The target is the putative ribonuclease YeeF from Lachnospiraceae.

Target sequence: MVPNGTVPALNPPYLPGQYTEYLAAVQGWAQQALPGGGSGIEGGTLTAQKVFTDNPFDEAGNLRSNIKYQTGEFKYNYETDANGRISNWNTDNLQLTERDGRLNYNSNSPGKIEGDHAGHLAGDRFGGSPELDNIVSQSQNVNLSQYKKIENQWAKAISEGKEVTVNVDIKYDGDGLRPIEFNVEYTIDGDFFSQSILN

Starting antibody Fv, with VH and VL each numbered sequentially: VH: QVQLVQSGAEVKKPGASVKVSCKASGYTFLSYSIHWVRQAPGQGLEWMGYIRLSTGHVKYHQNFKDRVTMTRDTSISTAYMELSRLRSDDTAVYYCARRDRGSRGPRALDYWGQGTTVTVSS VL: DIVMSQSPSSLSASVGDRVTITCKSSQSLSTVDKGKNLLAWYQQKPGKSPKLLIYWGRILESGVPDRFSGSGSGTDFTLTISSLQPEDFATYYCQQALVPYTFGQGTKLEIK

Modelled complex:
Amino acid sequence: MVPNGTVPALNPPYLPGQYTEYLAAVQGWAQQALPGGGSGIEGGTLTAQKVFTDNPFDEAGNLRSNIKYQTGEFKYNYETDANGRISNWNTDNLQLTERDGRLNYNSNSPGKIEGDHAGHLAGDRFGGSPELDNIVSQSQNVNLSQYKKIENQWAKAISEGKEVTVNVDIKYDGDGLRPIEFNVEYTIDGDFFSQSILN
Amino acid sequence: QVQLVQSGAEVKKPGASVKVSCKASGYTFLSYSIHWVRQAPGQGLEWMGYIRLSTGHVKYHQNFKDRVTMTRDTSISTAYMELSRLRSDDTAVYYCARRDRGSRGPRALDYWGQGTTVTVSS
Amino acid sequence: DIVMSQSPSSLSASVGDRVTITCKSSQSLSTVDKGKNLLAWYQQKPGKSPKLLIYWGRILESGVPDRFSGSGSGTDFTLTISSLQPEDFATYYCQQALVPYTFGQGTKLEIK
């Protein structure tokens, strides 16, 4: 049964939009409608086959495959692919944390090679989780320069009272666990920007 | 069903102001922005600006920045557009239209109000 | 502002004809997601508000007949109606989806 609910009307700098309601509805339908697993209802362009979960880690501490989840201080949206790799994160209301100080974070990101950093997808200053549900292996240049430059633009816009939306697709090569590309799309007061970052 | 119902036609003198309302129903009001677009007789469509309904944040086209105010009342699911210091060339049909504010949504106006005719004449 | 130029300004066609309308933007509307462009198409019948047909340059809005399609990328875009029906008599507008939004001047489609 698909809930027809809206997100509670708490002061909503972090209100999930219609995207979240859509995901919840599809998850309910998939669990009731499909024998044998809840994925692959129709081979369409939607990600309707992915299951929403409150617990993105399995018992071994690895990310589950083909899920949608929310994590971090502001509950941004994330997805994993068939190989349990983070394939997308997005928010319609990026925010700055009011917390003082940086959280300790898990540095054991999947697919890390020599010189890589464990990089946050949603940065710590935006309330991103310090766990592997928000952390991937990034080259030093991506982490300290290319991605960080975009994050600085977001932080400045938010501090000026502007509204920021973000959608980042993370691309991989074959079965590799290390991202090869970040497709970053964002808006600032409705002005659209996009940038590809090779990792 | 999704509806955007606008206030009725207005006849104004030059120098006056007009305030057009747009009442939404059939969807989660705060999940969208309301955009205002006008169409002068026999002319195309001209974007005026938007309001993000959850926060009240606005963005105006530069041509209207000094004369337009967009507001909303979330308790009655209604957006407003007020245009001041009216001129004869402000005669047009004024539309409200919604856009999904989601980061992955279409960047397009998927439902439109019926339009409000504003006539400015001496 | 980004200028959107439509052609033709008007055209006449018969029921069953294949019709194409083009739209050019003064700057690229491409995104890093191939196949996703910042362009929408609208249909407006006399005395009515516009109706969304196509977004992201090629994705059909729910409830729109599949005889409508959108194509193109970058600065050049096309709306196609594969087999014109009597109810397709209307004016068509393209719209670029960067703020500030701008529209083409419109293409009036008349049935012969």
């Amino acid at each position: 049964m698909v809930p027809n609910g809206t997100v509670p009307a708490l002061n909503p700098p972090y209100l999930p939009g219609q995207y979240t309601e859509y995901l919840a509805a599809v998850q309910g339908w998939a669990q009731q409608a499909l024998p044998g697993g809840g994925s692959g209802i129709e081979g369409g362009t939607l990600t309707a086959q992915k299951v929403f979960t409150d617990n993105p880690f399995d018992e071994a501490g690895n990310l589950r495959s083909n899920i949608k989840y929310q994590t971090g201080e502001f509950k941004y949206n994330y997805e994993t692919d068939a190989n349990g790799r983070i394939s997308n994160w997005n928010t319609d209301n990026l925010q700055l944390t009011e917390r003082d100080g940086r959280l300790n974070y898990n540095s054991n990101s999947p697919g890390k090679i020599e010189g890589d950093h464990a990089g946050h997808l949603a940065g710590d200053r935006f309330g991103g989780s310090p766990e592997l549900d928000n952390i991937v292996s990034q080259s030093q240049n991506v982490n300290l320069s290319q991605y960080k430059k975009i994050e600085n633009q977001w932080a400045k816009a938010i501090s000026e009272g502007k509204e920021v939306t973000v959608n980042v697709d993370i691309k991989y090569d074959g079965d590799g666990l290390r991202p090869i590309e970040f497709n970053v799309e964002y808006t600032i007061d409705g002005d659209f920007f996009s940038q590809s970052i090779l990792n | 069903q999704v509806q955007l119902v606008q206030s009725g036609a207005e006849v104004k003198k030059p120098g006056a102001s007009v305030k057009v309302s747009c009442k939404a129903s059939g969807y989660t009001f705060l999940s969208y922005s309301i955009h205002w677009v006008r169409q002068a007789p026999g002319q195309g469509l001209e974007w005026m600006g938007y309001i993000r309904l959850s926060t009240g944040h606005v963005k105006y086209h530069q041509n209207f920045k000094d004369r337009v105010t967009m507001t909303r009342d979330t308790s009655i699911s209604t957006a407003y557009m007020e245009l001041s210091r009216l001129r004869s060339d402000d005669t047009a049909v004024y539309y409200c239209a919604r856009r999904d504010r989601g980061s992955r949504g279409p960047r397009a106006l998927d439902y439109w109000g019926q339009g409000t005719t504003v006539t400015v004449s001496s | 502002d980004i200028v959107m130029s439509q052609s033709p300004s008007s055209l006449s066609a018969s029921v069953g004809d294949r019709v194409t309308i083009t739209c050019k933007s003064s700057q690229s509307l491409s995104t890093v997601d191939k196949g996703k462009n910042l362009l929408a198409w609208y249909q407006q019948k006399p005395g009515k508000s516009p109706k969304l047909l196509i977004y992201w340059g090629r994705i059909l809005e729910s409830g729109v007949p599949d005889r409508f399609s959108g194509s193109g990328s970058g600065t050049d875009f096309t709306l196609t109606i594969s087999s014109l029906q009597p109810e397709d008599f209307a004016t068509y507008y393209c719209q670029q989806a960067l703020v500030p939004y701008t529209f083409g001047q419109g293409t009036k489609l008349e049935i012969k």

All structures and binding effects described here are model predictions, and experiments might show otherwise.

## VH L30M with VL T31Q and V32T

The first mutant combines VH L30M with VL T31Q and V32T, and ranks far worse than the starting design, which remains the reference. In CDR-L1 of the reference, VL T31 rests against target F192, while VL V32 lies against target N183, S194, Q195 and S196 and hydrogen-bonds through its backbone to S194. VH L30 has no stable contact. The mutant cannot be placed reliably, so disruption of CDR-L1 is a plausible but unconfirmed cause.

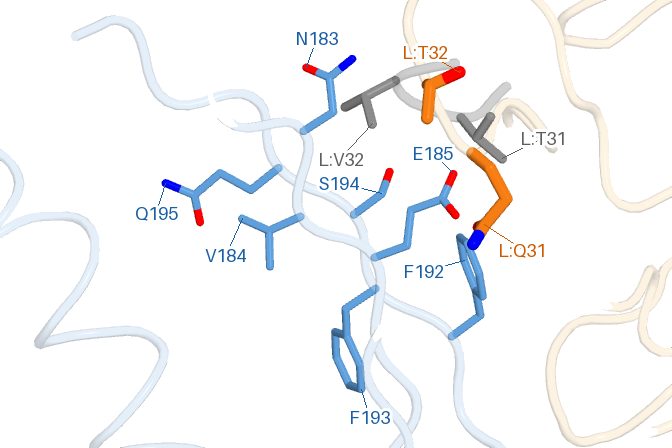
VL T31Q and V32T overlaid on the reference pose near target N183, F192 and S194, with old side chains gray, new ones orange and target residues blue. These views use one predicted model apiece and draw its polar contacts as dashes; only those that persist from model to model count as bonds in the text.

## VH Y50F and R104H

With VH Y50F and R104H, predicted affinity is far lower than for the reference. VH Y50 ordinarily hydrogen-bonds to the target backbone at D189 and G190, and VH R104 forms a salt bridge with target E79. Phenylalanine lacks the hydroxyl, and histidine is shorter than arginine and mostly uncharged. Either loss could matter, but no dependable pose emerges to show what replaces these interactions.

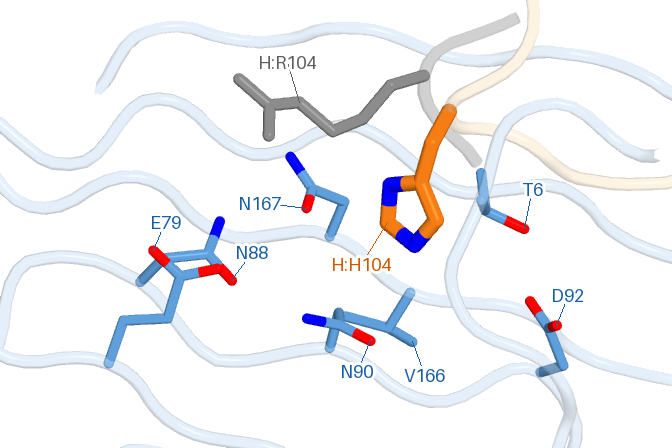
VH R104H with target E79, N90 and N167.

## VH R52K and D100I with VL V99I

The mutant carrying VH R52K, VH D100I and VL V99I is predicted to bind much more weakly. Of the original residues, only VH R52 is firmly engaged, through a salt bridge to target E163. Lysine keeps the charge but has less reach, and replacing VH D100 might alter the shape of CDR-H3. Without a credible bound structure, both explanations remain conjecture.

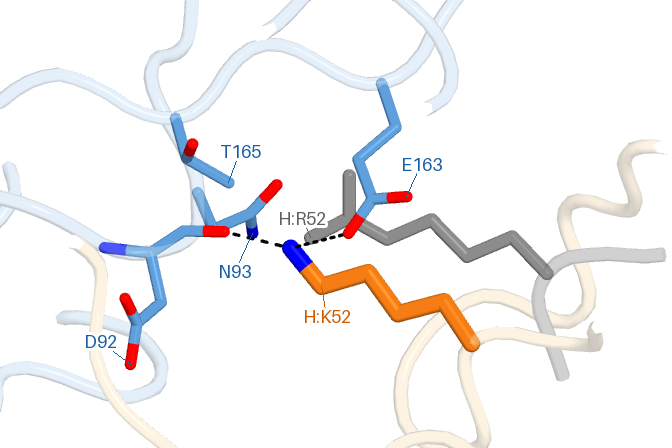
VH R52K beside target D92, N93 and E163.

## VH G102Y and S103P with VL D33N

Together, VH G102Y, VH S103P and VL D33N greatly improve predicted binding, and this mutant becomes the reference. VH Y102 reaches target W29, whereas the glycine only grazed target D92. VH P103 exchanges the serine's contacts with target T165 and V166 for packing against N90, T91 and D92. VL D33N removes a negative charge close to target D169 and E185, probably relieving repulsion.

The pose also shifts, so that VH R52 gains a salt bridge to target D92 while VH K59 loses one to target D191. No single substitution can be credited with the improvement.

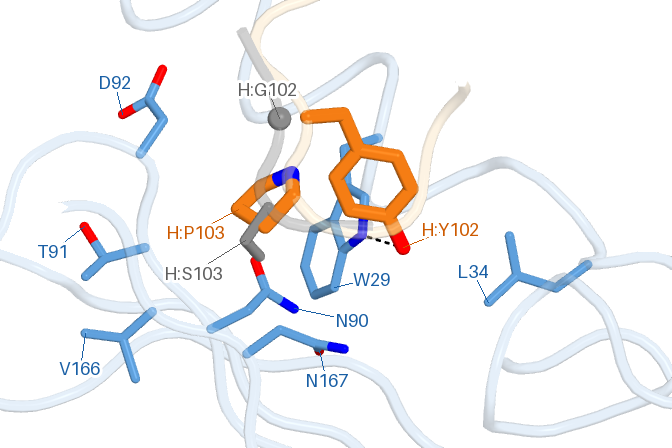
VH G102Y and S103P near target W29, N90, T91 and D92, with the previous binder overlaid on the new pose.

## VH R101N with VL L98Y

Adding VH R101N and VL L98Y gives higher predicted affinity, and both are carried forward. VH R101 gives up a salt bridge to target E163, leaving an asparagine that only brushes target D92. VL Y98 lies against target F192, as the leucine did, and a shift in pose brings VH Y50 against target G190 with a hydrogen bond to its backbone. An aromatic partner may suit target F192 better, although this mutant does not separate the two substitutions.

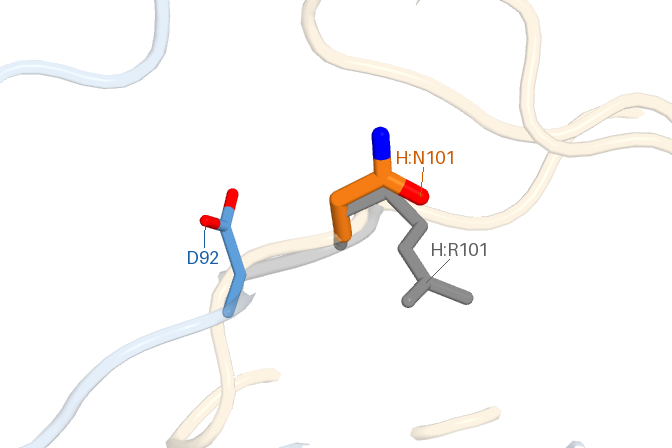
VH R101N beside target D92, with the previous binder overlaid on the new pose.

## VH S31Y and P106V with VL V32M

A mutant with VH S31Y, VH P106V and VL V32M is far less likely to bind, by the model. Neither VH position contacts the target consistently in the reference, which directs suspicion to VL V32, whose site against target N183 and S194 to S196 may not accommodate a long methionine. Losing the proline could also loosen CDR-H3. The mutant's placement is too uncertain to decide between these possibilities.

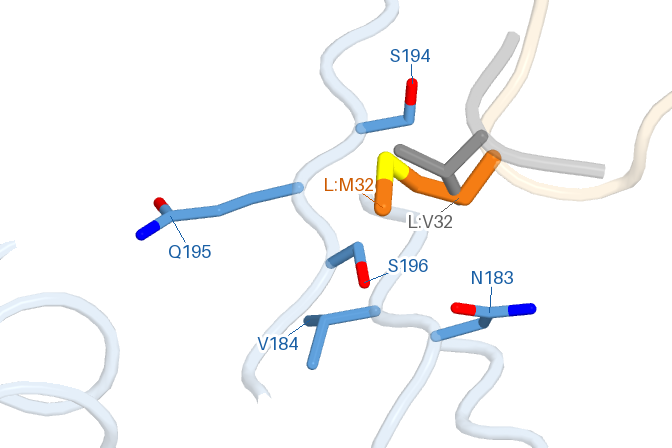
VL V32M overlaid on the reference pose, with target N183, S194, Q195 and S196.

## VH Y102P

On its own, VH Y102P ranks worse than the reference. The tyrosine, which by now lies against target Y19, gives way to a proline that scarcely meets target T165, and the antibody adopts a different pose. Lost aromatic packing, a more constrained loop backbone, or both may be responsible.

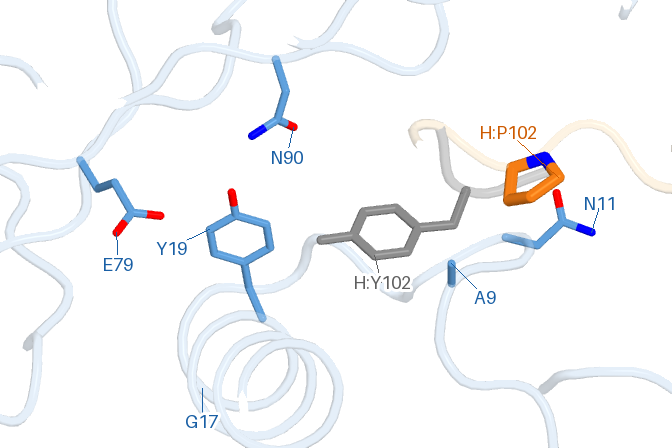
VH Y102P with target N11, G17 and Y19.

## VH S31W

Predicted binding is essentially unchanged by VH S31W, so the serine stays. Where serine has no lasting contact, tryptophan meets target Y22 in a helix. The shifted pose also brings VH Y102 against target V26 and VL W56 against target A33, but separates VL V99 from target D191. Extra contact with this helical region appears to offer no net benefit.

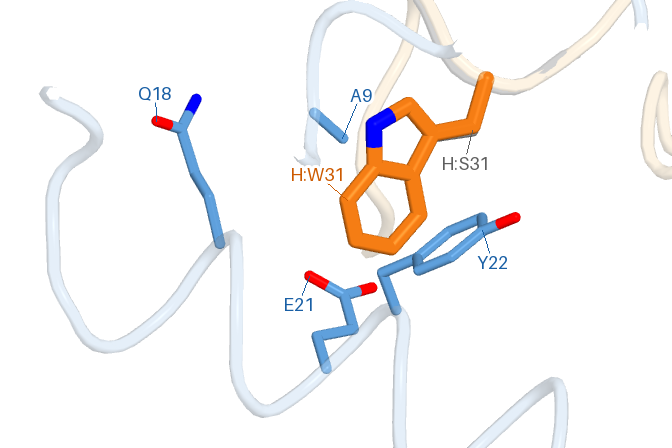
VH S31W near target E21 and Y22, with the reference binder overlaid on the new pose.

## VH S31G and R52N with VL K34P

Combining VH S31G and R52N with VL K34P reduces predicted binding. VH position 31 and VL position 34 lack stable target contacts both before and after. VH R52, however, forms salt bridges with target D92 and E163, while the asparagine hydrogen-bonds to target E163 and D189 in a different pose. The lost charge may contribute, but glycine and proline could equally disturb their loops.

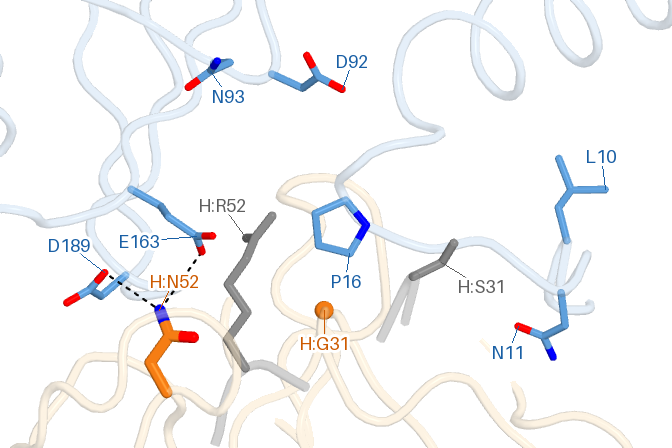
VH R52N and S31G with target D92, E163 and D189.

## VL V99K

The VL V99K mutant is predicted to bind more tightly and becomes the reference. Valine sits against target G190 and D191, with a backbone hydrogen bond to the latter, whereas lysine makes only glancing contact with D191. As the pose adjusts, VL Y98 gains a backbone-to-backbone hydrogen bond with target F192. The benefit may come from that bond or from positive charge near an acidic surface, though the lysine shows no salt bridge.

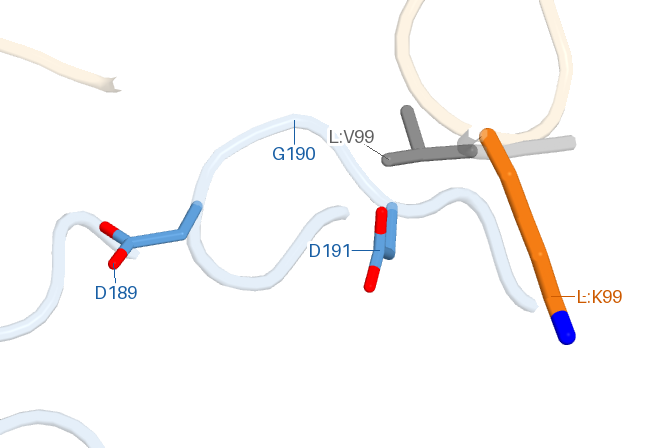
VL V99K beside target D189, G190 and D191.

## VL V32I

VL V32I ranks about level with the reference and is not retained. Isoleucine keeps the contacts with target N183, S194 and Q195 and adds E185, but loses S196 and the backbone hydrogen bond to S194. The site seems to tolerate a slightly larger branched hydrophobic residue without rewarding it.

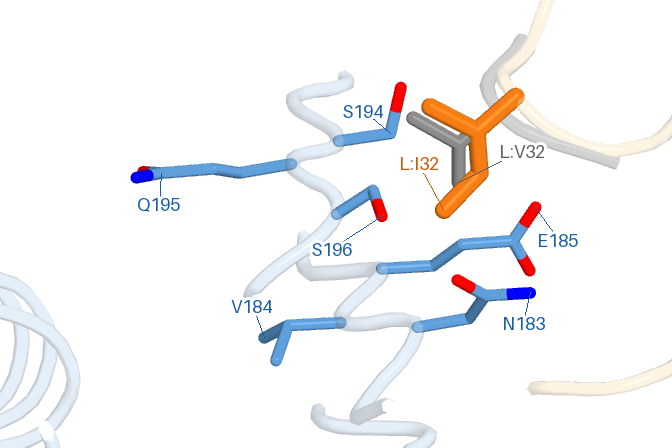
VL V32I against target N183, E185, S194 and Q195.

## VH T55H

Predicted affinity hardly moves with VH T55H, and the reference stands. Threonine only skims target N93, while histidine lies against target E163 and hydrogen-bonds to it. In the shifted pose VH Y102 meets target Y14, but VH R52 loses its packing against target D92, so gains and losses may cancel.

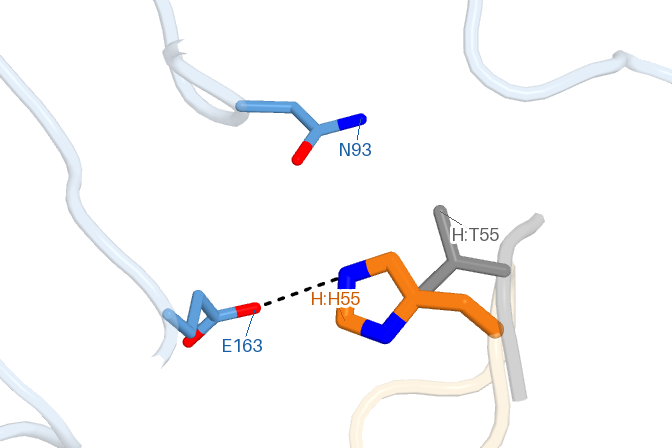
VH T55H with target N93 and E163.

## VH R52Y and G105A

The pair VH R52Y and G105A leaves predicted binding about the same and is not carried forward. Tyrosine forfeits both salt bridges but hydrogen-bonds to the side chain and backbone of target D92, and lies against both D92 and E163. These contacts may compensate for the charge. VH position 105 has no persistent contact as either residue.

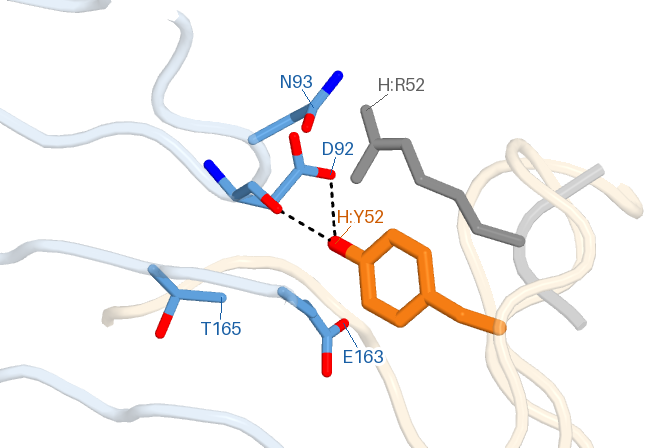
VH R52Y with target D92, N93, E163 and T165.

## VH R52Q

With VH R52Q alone, the mutant ranks about the same as the reference, which is kept. Glutamine loses the arginine's interactions with target D92 and retains only marginal contact with target E163. The contacts do not explain this tolerance. It suggests that the salt bridges are dispensable here, and that lost charge alone is unlikely to account for the decline of the mutant containing VH R52N.

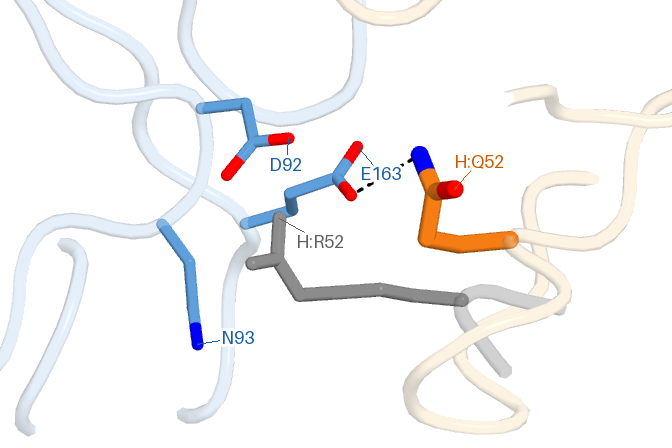
VH R52Q beside target D92, N93 and E163.

## The final design and what the predictions favor

The best design carries VH R101N, G102Y and S103P with VL D33N, L98Y and V99K. It ranks far better than the starting design, and its interface is predicted with confidence.

Final sequences: VH: QVQLVQSGAEVKKPGASVKVSCKASGYTFLSYSIHWVRQAPGQGLEWMGYIRLSTGHVKYHQNFKDRVTMTRDTSISTAYMELSRLRSDDTAVYYCARRDNYPRGPRALDYWGQGTTVTVSS VL: DIVMSQSPSSLSASVGDRVTITCKSSQSLSTVNKGKNLLAWYQQKPGKSPKLLIYWGRILESGVPDRFSGSGSGTDFTLTISSLQPEDFATYYCQQAYKPYTFGQGTKLEIK

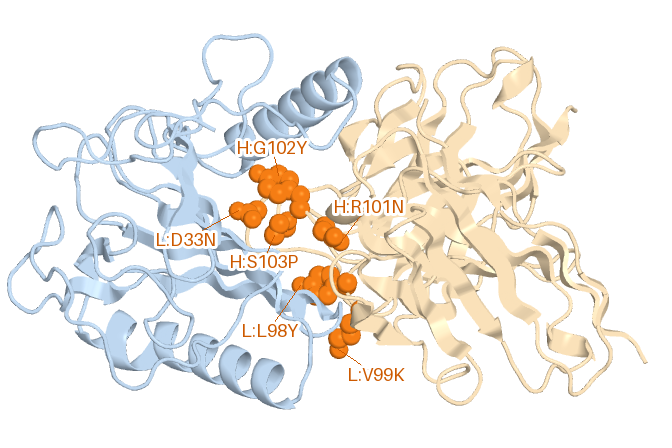
The final complex, with the target pale blue, the binder pale orange and side chains that differ from the start as orange spheres.

The predictions favor a binder that surrounds target F192, here with VL T31, L38 and Y98 and VH R107, and that hydrogen-bonds to its backbone through VL Y98. Further along that strand, a branched hydrophobic residue suits VL position 32, with valine and isoleucine ranking alike. In CDR-H3, VH P103 covers target N90 to D92, and tyrosine is preferred to proline at VH position 102, although its partner varies between poses.

The target's acidic residues are best met by neutral polar or positive side chains. VL N33 and K36 engage target E185, VH R104 pairs with target E79, and VH Y50 hydrogen-bonds to target E163. Lysine outranks valine at VL position 99, the only gain isolated to one substitution, while VH position 52 accepts arginine, glutamine or tyrosine.

The predictions argue against an acidic residue at VL position 33, threonine or methionine at VL position 32, and the joint replacement of VH Y50 and R104, though each warning rests on mutants with several substitutions. Added contacts from VH positions 31 and 55 bring no clear gain in predicted affinity.